The target is a cupin type-2 domain-containing protein from unclassified Elusimicrobiota, possibly one domain of a longer chain. Its site is mainly the C-terminal loop, together with nearby strand and loop residues. The binder is a nanobody, numbered sequentially along its chain. All structures and binding effects here are computed with a model, not measured.

Target sequence: MKQSARFGSLAKTAFRTLGTLQVGVLVDGLKGRPISVLRIKMRPRAVHAPLWHARTSEFFTVLEGDQWAKIDGRRRHFKKGDFAFLPPGSVHGFRAGKRGVEVLAVFSPPLDLEHPDIVPQKP

Starting nanobody: QVQLVESGGGLVQAGGSLRLSCAASGYTDKIYFMGWYRQAPGKERELVAGIFLSTDEQYYADSVKGRFTISRDNAKNTVYLQMNSLKPEDTAVYYCAAFTVTGFGSSYWGQGTQVTVSS

Computed backbone of the complex, before any changes:
Amino acid sequence: MKQSARFGSLAKTAFRTLGTLQVGVLVDGLKGRPISVLRIKMRPRAVHAPLWHARTSEFFTVLEGDQWAKIDGRRRHFKKGDFAFLPPGSVHGFRAGKRGVEVLAVFSPPLDLEHPDIVPQKP
Amino acid sequence: QVQLVESGGGLVQAGGSLRLSCAASGYTDKIYFMGWYRQAPGKERELVAGIFLSTDEQYYADSVKGRFTISRDNAKNTVYLQMNSLKPEDTAVYYCAAFTVTGFGSSYWGQGTQVTVSS
């Protein structure tokens, strides 16, 4: 399948609210692309409860602010320029710092926001 | 709102079987995953088995793999947990869970059904 190059600017991202996250789609993988690319924001001190992906790997890097993560039981602080790779089955949760956090996240296979492969770890 | 009603729990001897049922009602259109969690006294609640409704992909905890089977009836929005070769360690309250795409994985829970496995 042929794919065309795509261009854009972060300044023009349209966000939708999904729980504690604001999510902007930069690359929509559901149009036959091998990845999806999302810009994700969390408000100051917001918590994203622990979950794991059944199929999707995730790479993220911090664009602004910071967050604390618990990844497979280990605590780690992520500031601007830090990154993580999260394979399927990896349990991860986050708490945004006092100024919030913004990340760029890449998913492969693409994350389907209408049919997600997300499993919350606990109620 | 989604409501979940569990049934099928009870007292059984080790080596026996039980079948749990969970019926979902209400705004069920957005459910993408249904499953069973259990919680023994003094333990954290753990996922036992689950099923992704669009693909029928199933998940099992290592401790129950080969003994428990999850299945569903789409027409009735119902999932079942067939529990075979039960052990005393399987004693717990079993909770049905449903996850919806609204709110990015919002969860709904039943009241729980007690399963007790005697030696």

The first variant changes binder phenylalanine 52 to tyrosine and glycine 103 to threonine. Phe52, in CDR2, packs against target Ala54, Asp117 and Val119, while Gly103, in CDR3, grazes Leu18 and Gly19. Predicted binding is much weaker. No reliable pose emerges, and the two edits cannot be judged separately.

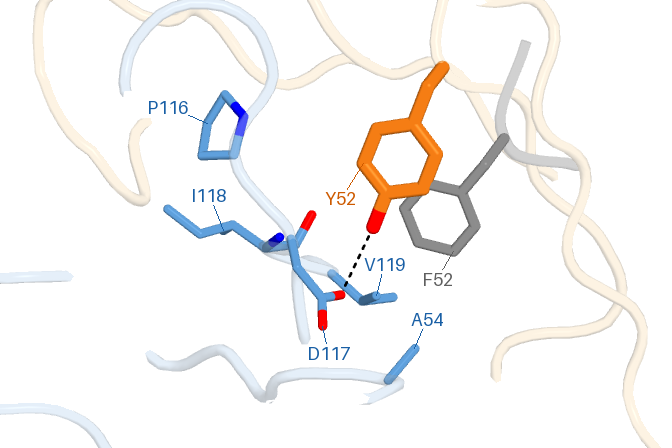
Phenylalanine 52 to tyrosine near target Ala54 and Pro116 to Val119, with the old side chain gray, the new one orange and the target blue. These views use one predicted model apiece and draw its polar contacts as dashes; some don't hold up in repeat predictions, and the text doesn't count them.

Next comes valine 101 to leucine, at a CDR3 position resting on target Glu114 and Pro116. Predicted affinity falls. Leucine keeps only the Pro116 contact, suggesting that a longer side chain fits less well.

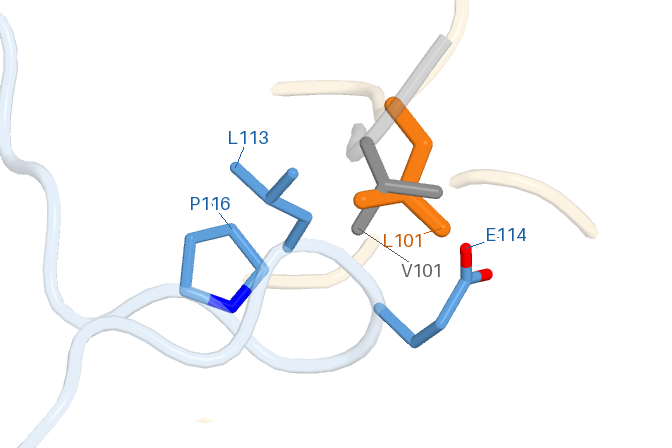
Valine 101 to leucine beside target Leu113, Glu114 and Pro116.

Phenylalanine 52 to valine is paired with valine 101 to isoleucine, altering the residues against target Ala54, Asp117 and Val119 and against Glu114 and Pro116, respectively. This variant is inferior by the score. Its pose is uncertain, so contacts offer no explanation.

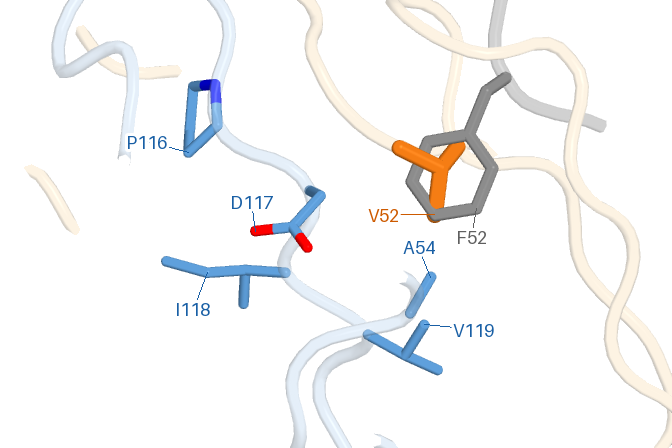
Phenylalanine 52 to valine near target Ala54 and Pro116 to Val119.

In CDR1, lysine 30 to tyrosine replaces a residue that just brushes target Glu114. The edit is expected to reduce affinity. The model cannot place the variant confidently, but losing a positive charge near the glutamate may matter.

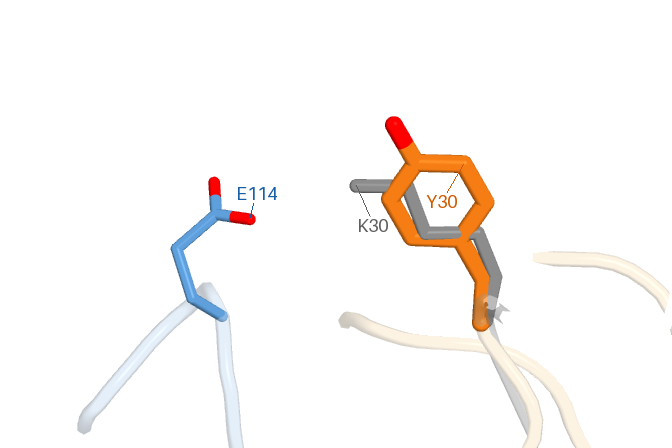
Lysine 30 to tyrosine near target Glu114, with the variant laid onto the earlier pose.

Another variant combines glutamate 57 to aspartate with phenylalanine 104 to leucine. Glu57, in CDR2, forms a salt bridge with target Arg55, and Phe104, in CDR3, lies against Leu18, Leu21, His48 and Ile118. Predicted binding is stronger, and this becomes the current lead. Asp57 has no steady contact and Leu104 retains only Leu18, while binder Phe99 gains target Pro123. These mostly diminished contacts do not explain the gain, and neither edit can be credited alone.

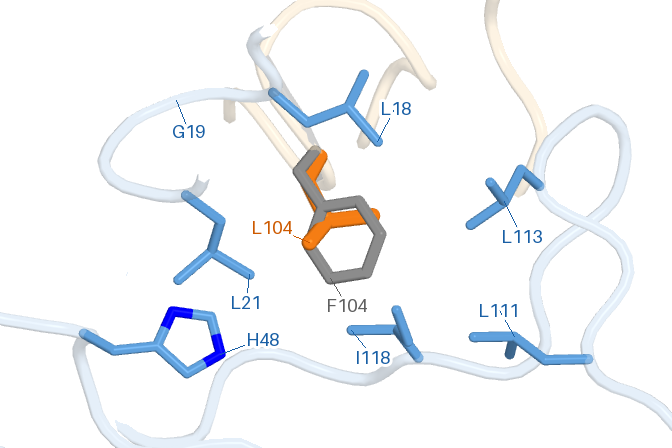
Phenylalanine 104 to leucine among target residues including Leu18, Leu21, His48 and Ile118.

Phenylalanine 52 to arginine puts a charge where the ring meets target Ala54, Asp117 and Val119. Predicted affinity rises, and the edit is carried forward. In a shifted pose, Arg52 forms a salt bridge with Asp117 and hydrogen bonds to the backbone of His115 and Pro116, while binder Phe33 settles against Val119 and Pro120. The loop's exposed polar groups probably suit a hydrogen-bond donor better than a phenyl ring.

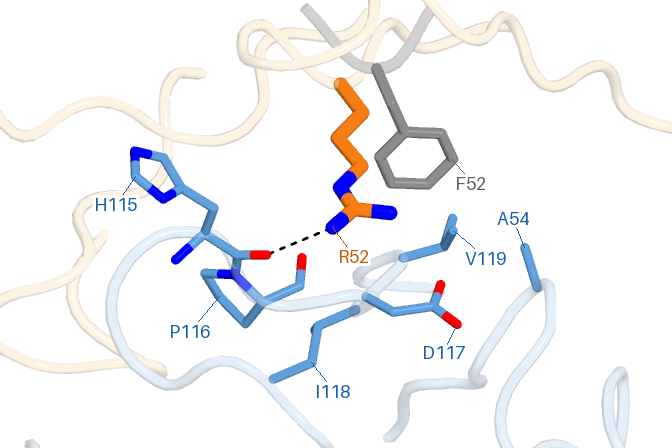
Phenylalanine 52 to arginine beside target Ala54 and His115 to Val119.

Arginine 52 to glutamine is then tried with tyrosine 59 to asparagine. Arg52 holds target His115 to Asp117, and Tyr59, in CDR2, covers Trp52, Ala54 and Val119. Together the edits are predicted to be harmless but no improvement, so neither is kept. Gln52 hydrogen bonds to the Ile118 backbone, Asn59 still meets Trp52 and Val119, and binder Asp57 pairs with target Arg55. These new polar contacts may offset those lost.

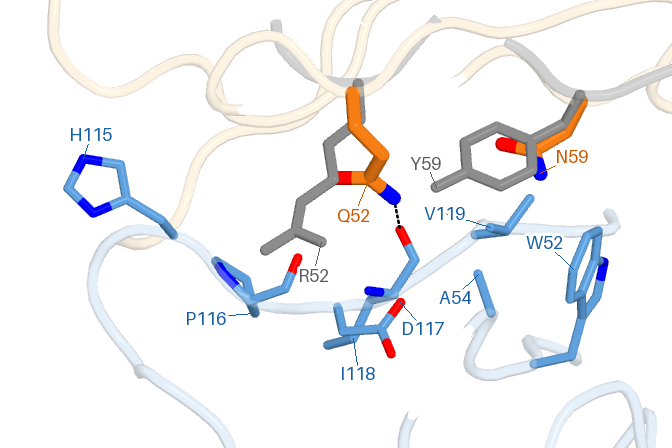
Arginine 52 to glutamine and tyrosine 59 to asparagine, with target Trp52, Ala54 and His115 to Val119.

Phenylalanine 33 to glutamine alters a CDR1 residue lying on target Val119 and Pro120. The edit is predicted to be very harmful. No dependable pose remains; a polar amide is presumably a poor partner for this nonpolar patch.

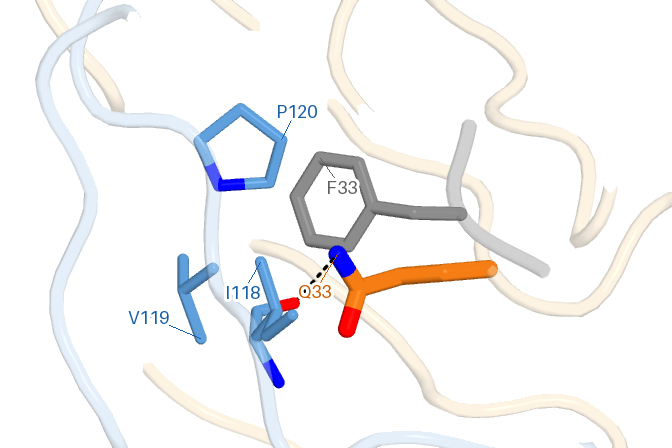
Phenylalanine 33 to glutamine beside target Ile118, Val119 and Pro120.

With valine 101 to aspartate, an acid replaces the side chain against target Glu114 and Pro116. Predicted affinity falls steeply. Asp101 hydrogen bonds to the Gly19 backbone instead, and binder Tyr32 loses its packing on Pro116 and Ile118. Repulsion from Glu114 and loss of nonpolar contact are plausible causes.

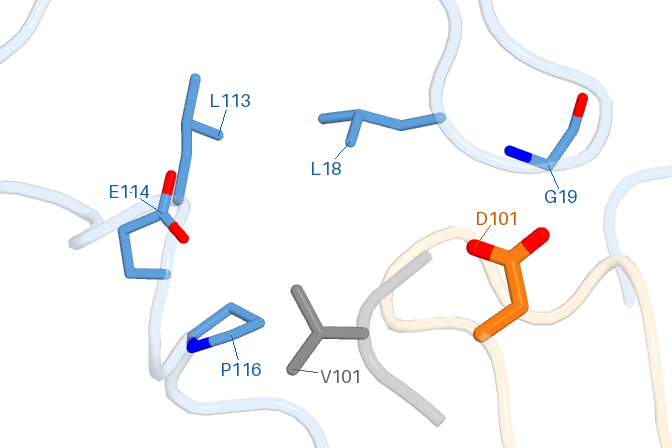
Valine 101 to aspartate near target Leu18, Gly19, Leu113, Glu114 and Pro116.

Tyrosine 32 to leucine accompanies arginine 52 to lysine. Tyr32, in CDR1, rests on target Pro116 and Ile118, next to the stretch that Arg52 holds. Predicted binding is far weaker, and the pose is unresolved. Lysine keeps the charge but not arginine's spread of hydrogen-bond donors, and leucine lacks the ring; either could be responsible.

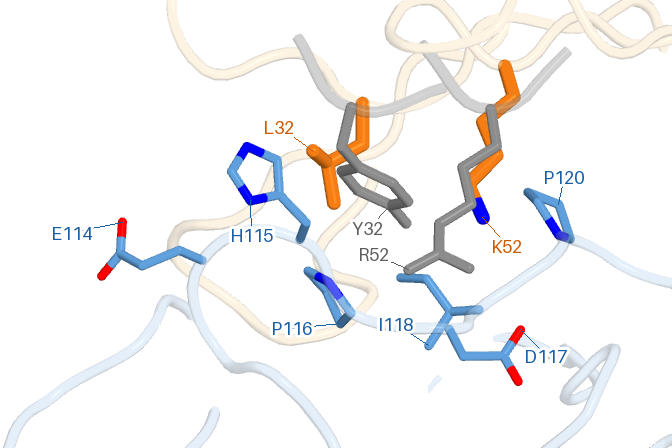
Arginine 52 to lysine and tyrosine 32 to leucine, with target Glu114 to Ile118 and Pro120.

Serine 54 to glycine removes a small CDR2 side chain that contacts target His115. The variant is inferior by the score. Glycine scarcely reaches the histidine and may also loosen the binder's loop.

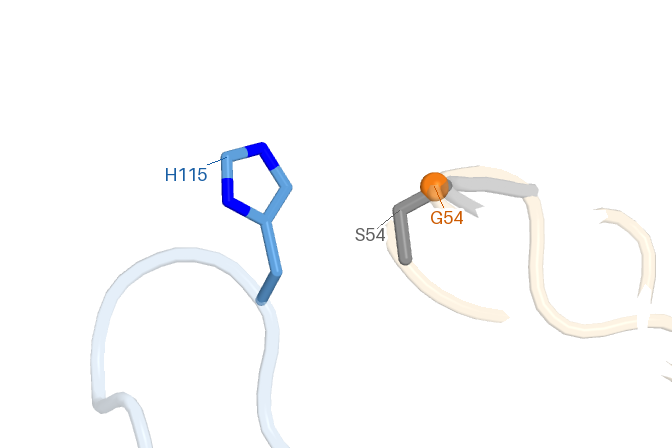
Serine 54 to glycine beside target His115.

Phenylalanine 99 to alanine trims the CDR3 ring lying on target Pro120. This is expected to reduce affinity greatly. Alanine still touches the proline, but the pose shifts, and the binder's framework loses its links from Glu44 to Lys122, Arg45 to Pro123 and Leu47 to Gln121. The ring probably holds the target's tail in position.

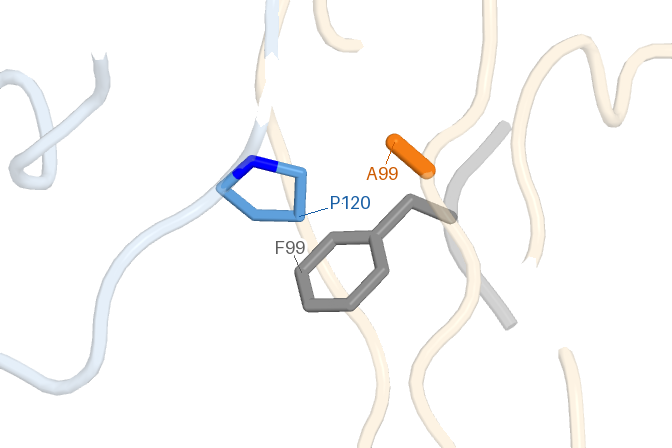
Phenylalanine 99 to alanine beside target Pro120.

Tyrosine 32 to isoleucine and tyrosine 59 to isoleucine together replace the rings on target Pro116 and Ile118 and on Trp52, Ala54 and Val119. Predicted affinity falls sharply. Ile32 keeps only Pro116 and Ile59 only Trp52, and a shift in pose breaks the same framework links. Reduced packing at either position could underlie the loss.

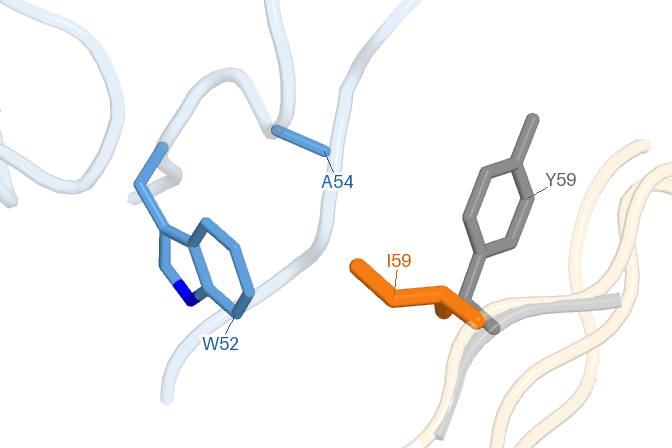
Tyrosine 59 to isoleucine near target Trp52 and Ala54, with the old binder laid onto the new pose.

Tyrosine 59 to threonine alone changes the residue spanning target Trp52, Ala54 and Val119. Predicted binding is much weaker, with no trustworthy pose. Size is unlikely to be the whole reason, since the asparagine variant held level. Threonine, like isoleucine, branches next to the backbone, a shape that may fit badly here.

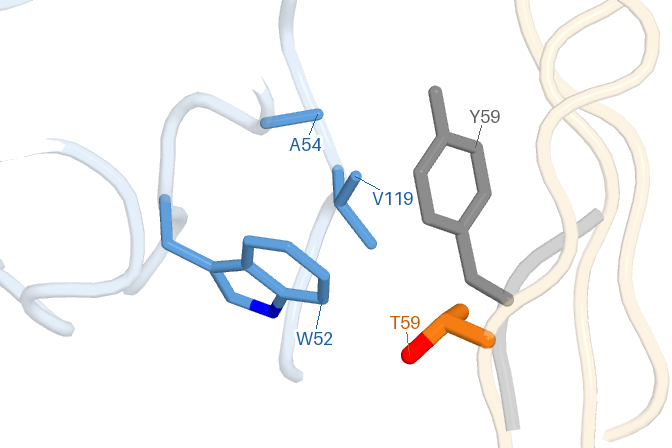
Tyrosine 59 to threonine near target Trp52, Ala54 and Val119.

Serine 54 to leucine, at the contact with target His115, is combined with tyrosine 59 to histidine, over Trp52, Ala54 and Val119. The pair is predicted to be harmful. Leu54 still meets His115, His59 loses only Ala54, and binder Asp57 pairs with target Arg55. These modest changes do not reveal which edit is costly.

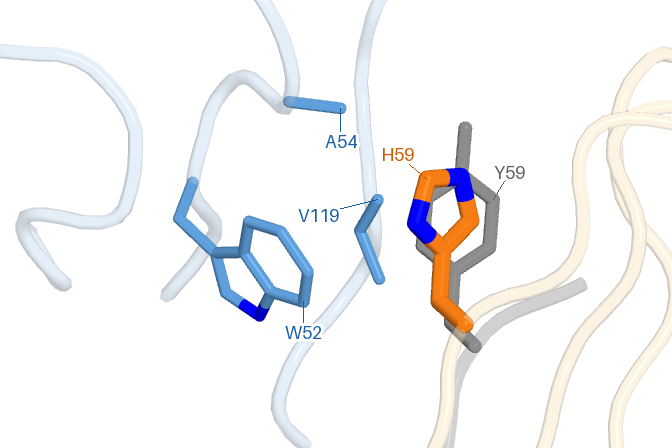
Tyrosine 59 to histidine near target Trp52, Ala54 and Val119.

Glycine 103 to aspartate adds a side chain where CDR3 skims target Leu18 and Gly19. The variant is superior by the score and becomes the current lead. Asp103 only grazes Gly19, so direct contacts do not explain the gain; an effect on loop shape is possible.

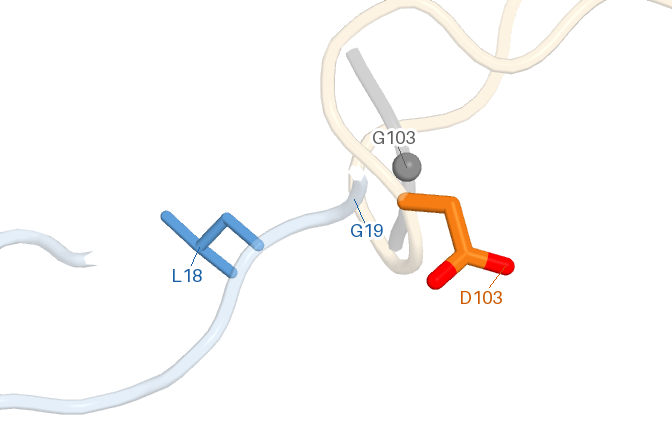
Glycine 103 to aspartate near target Leu18 and Gly19.

This last variant is the best overall, with a confidently modelled interface and far stronger predicted binding than the start. It carries phenylalanine 52 to arginine, glutamate 57 to aspartate, glycine 103 to aspartate and phenylalanine 104 to leucine.

Final nanobody: QVQLVESGGGLVQAGGSLRLSCAASGYTDKIYFMGWYRQAPGKERELVAGIRLSTDDQYYADSVKGRFTISRDNAKNTVYLQMNSLKPEDTAVYYCAAFTVTDLGSSYWGQGTQVTVSS

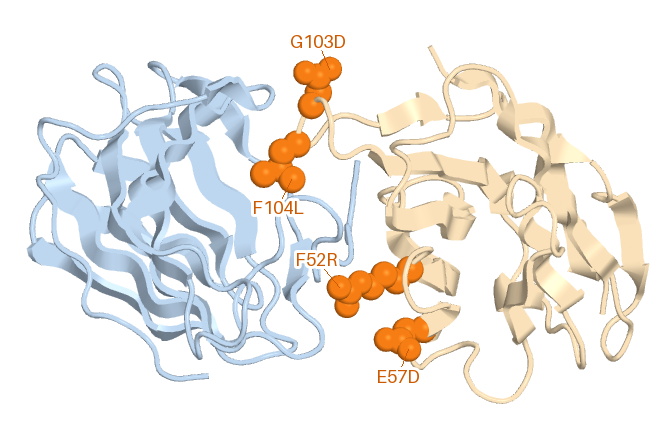
The final complex, with the target pale blue, the binder pale orange and side chains that differ from the start as orange spheres.

For this target, the predictions favor a binder that follows the C-terminal loop and matches its alternating chemistry. The nonpolar Pro116 and Ile118 to Pro120 are best served by the binder's aromatic Tyr32, Phe33 and Phe99 and its compact Val101, with Tyr59 bridging target Val119 and Trp52. The loop's backbone and Asp117 suit a hydrogen-bond donor at binder position 52, with arginine the best supported. Binder Ser54 meets His115, Lys30 pairs with Glu114 in the final model, and framework Tyr37, Glu44, Arg45, Leu47 and Trp109 secure the tail from Pro120 to Pro123.

The predictions argue against giving up the rings at binder positions 33 and 99, lengthening Val101 or making it acidic, placing threonine at 59, or removing the side chain of Ser54 or the charge of Lys30. Binder positions 57, 103 and 104 appear to leave more room for change, and the favored residues there make little direct contact.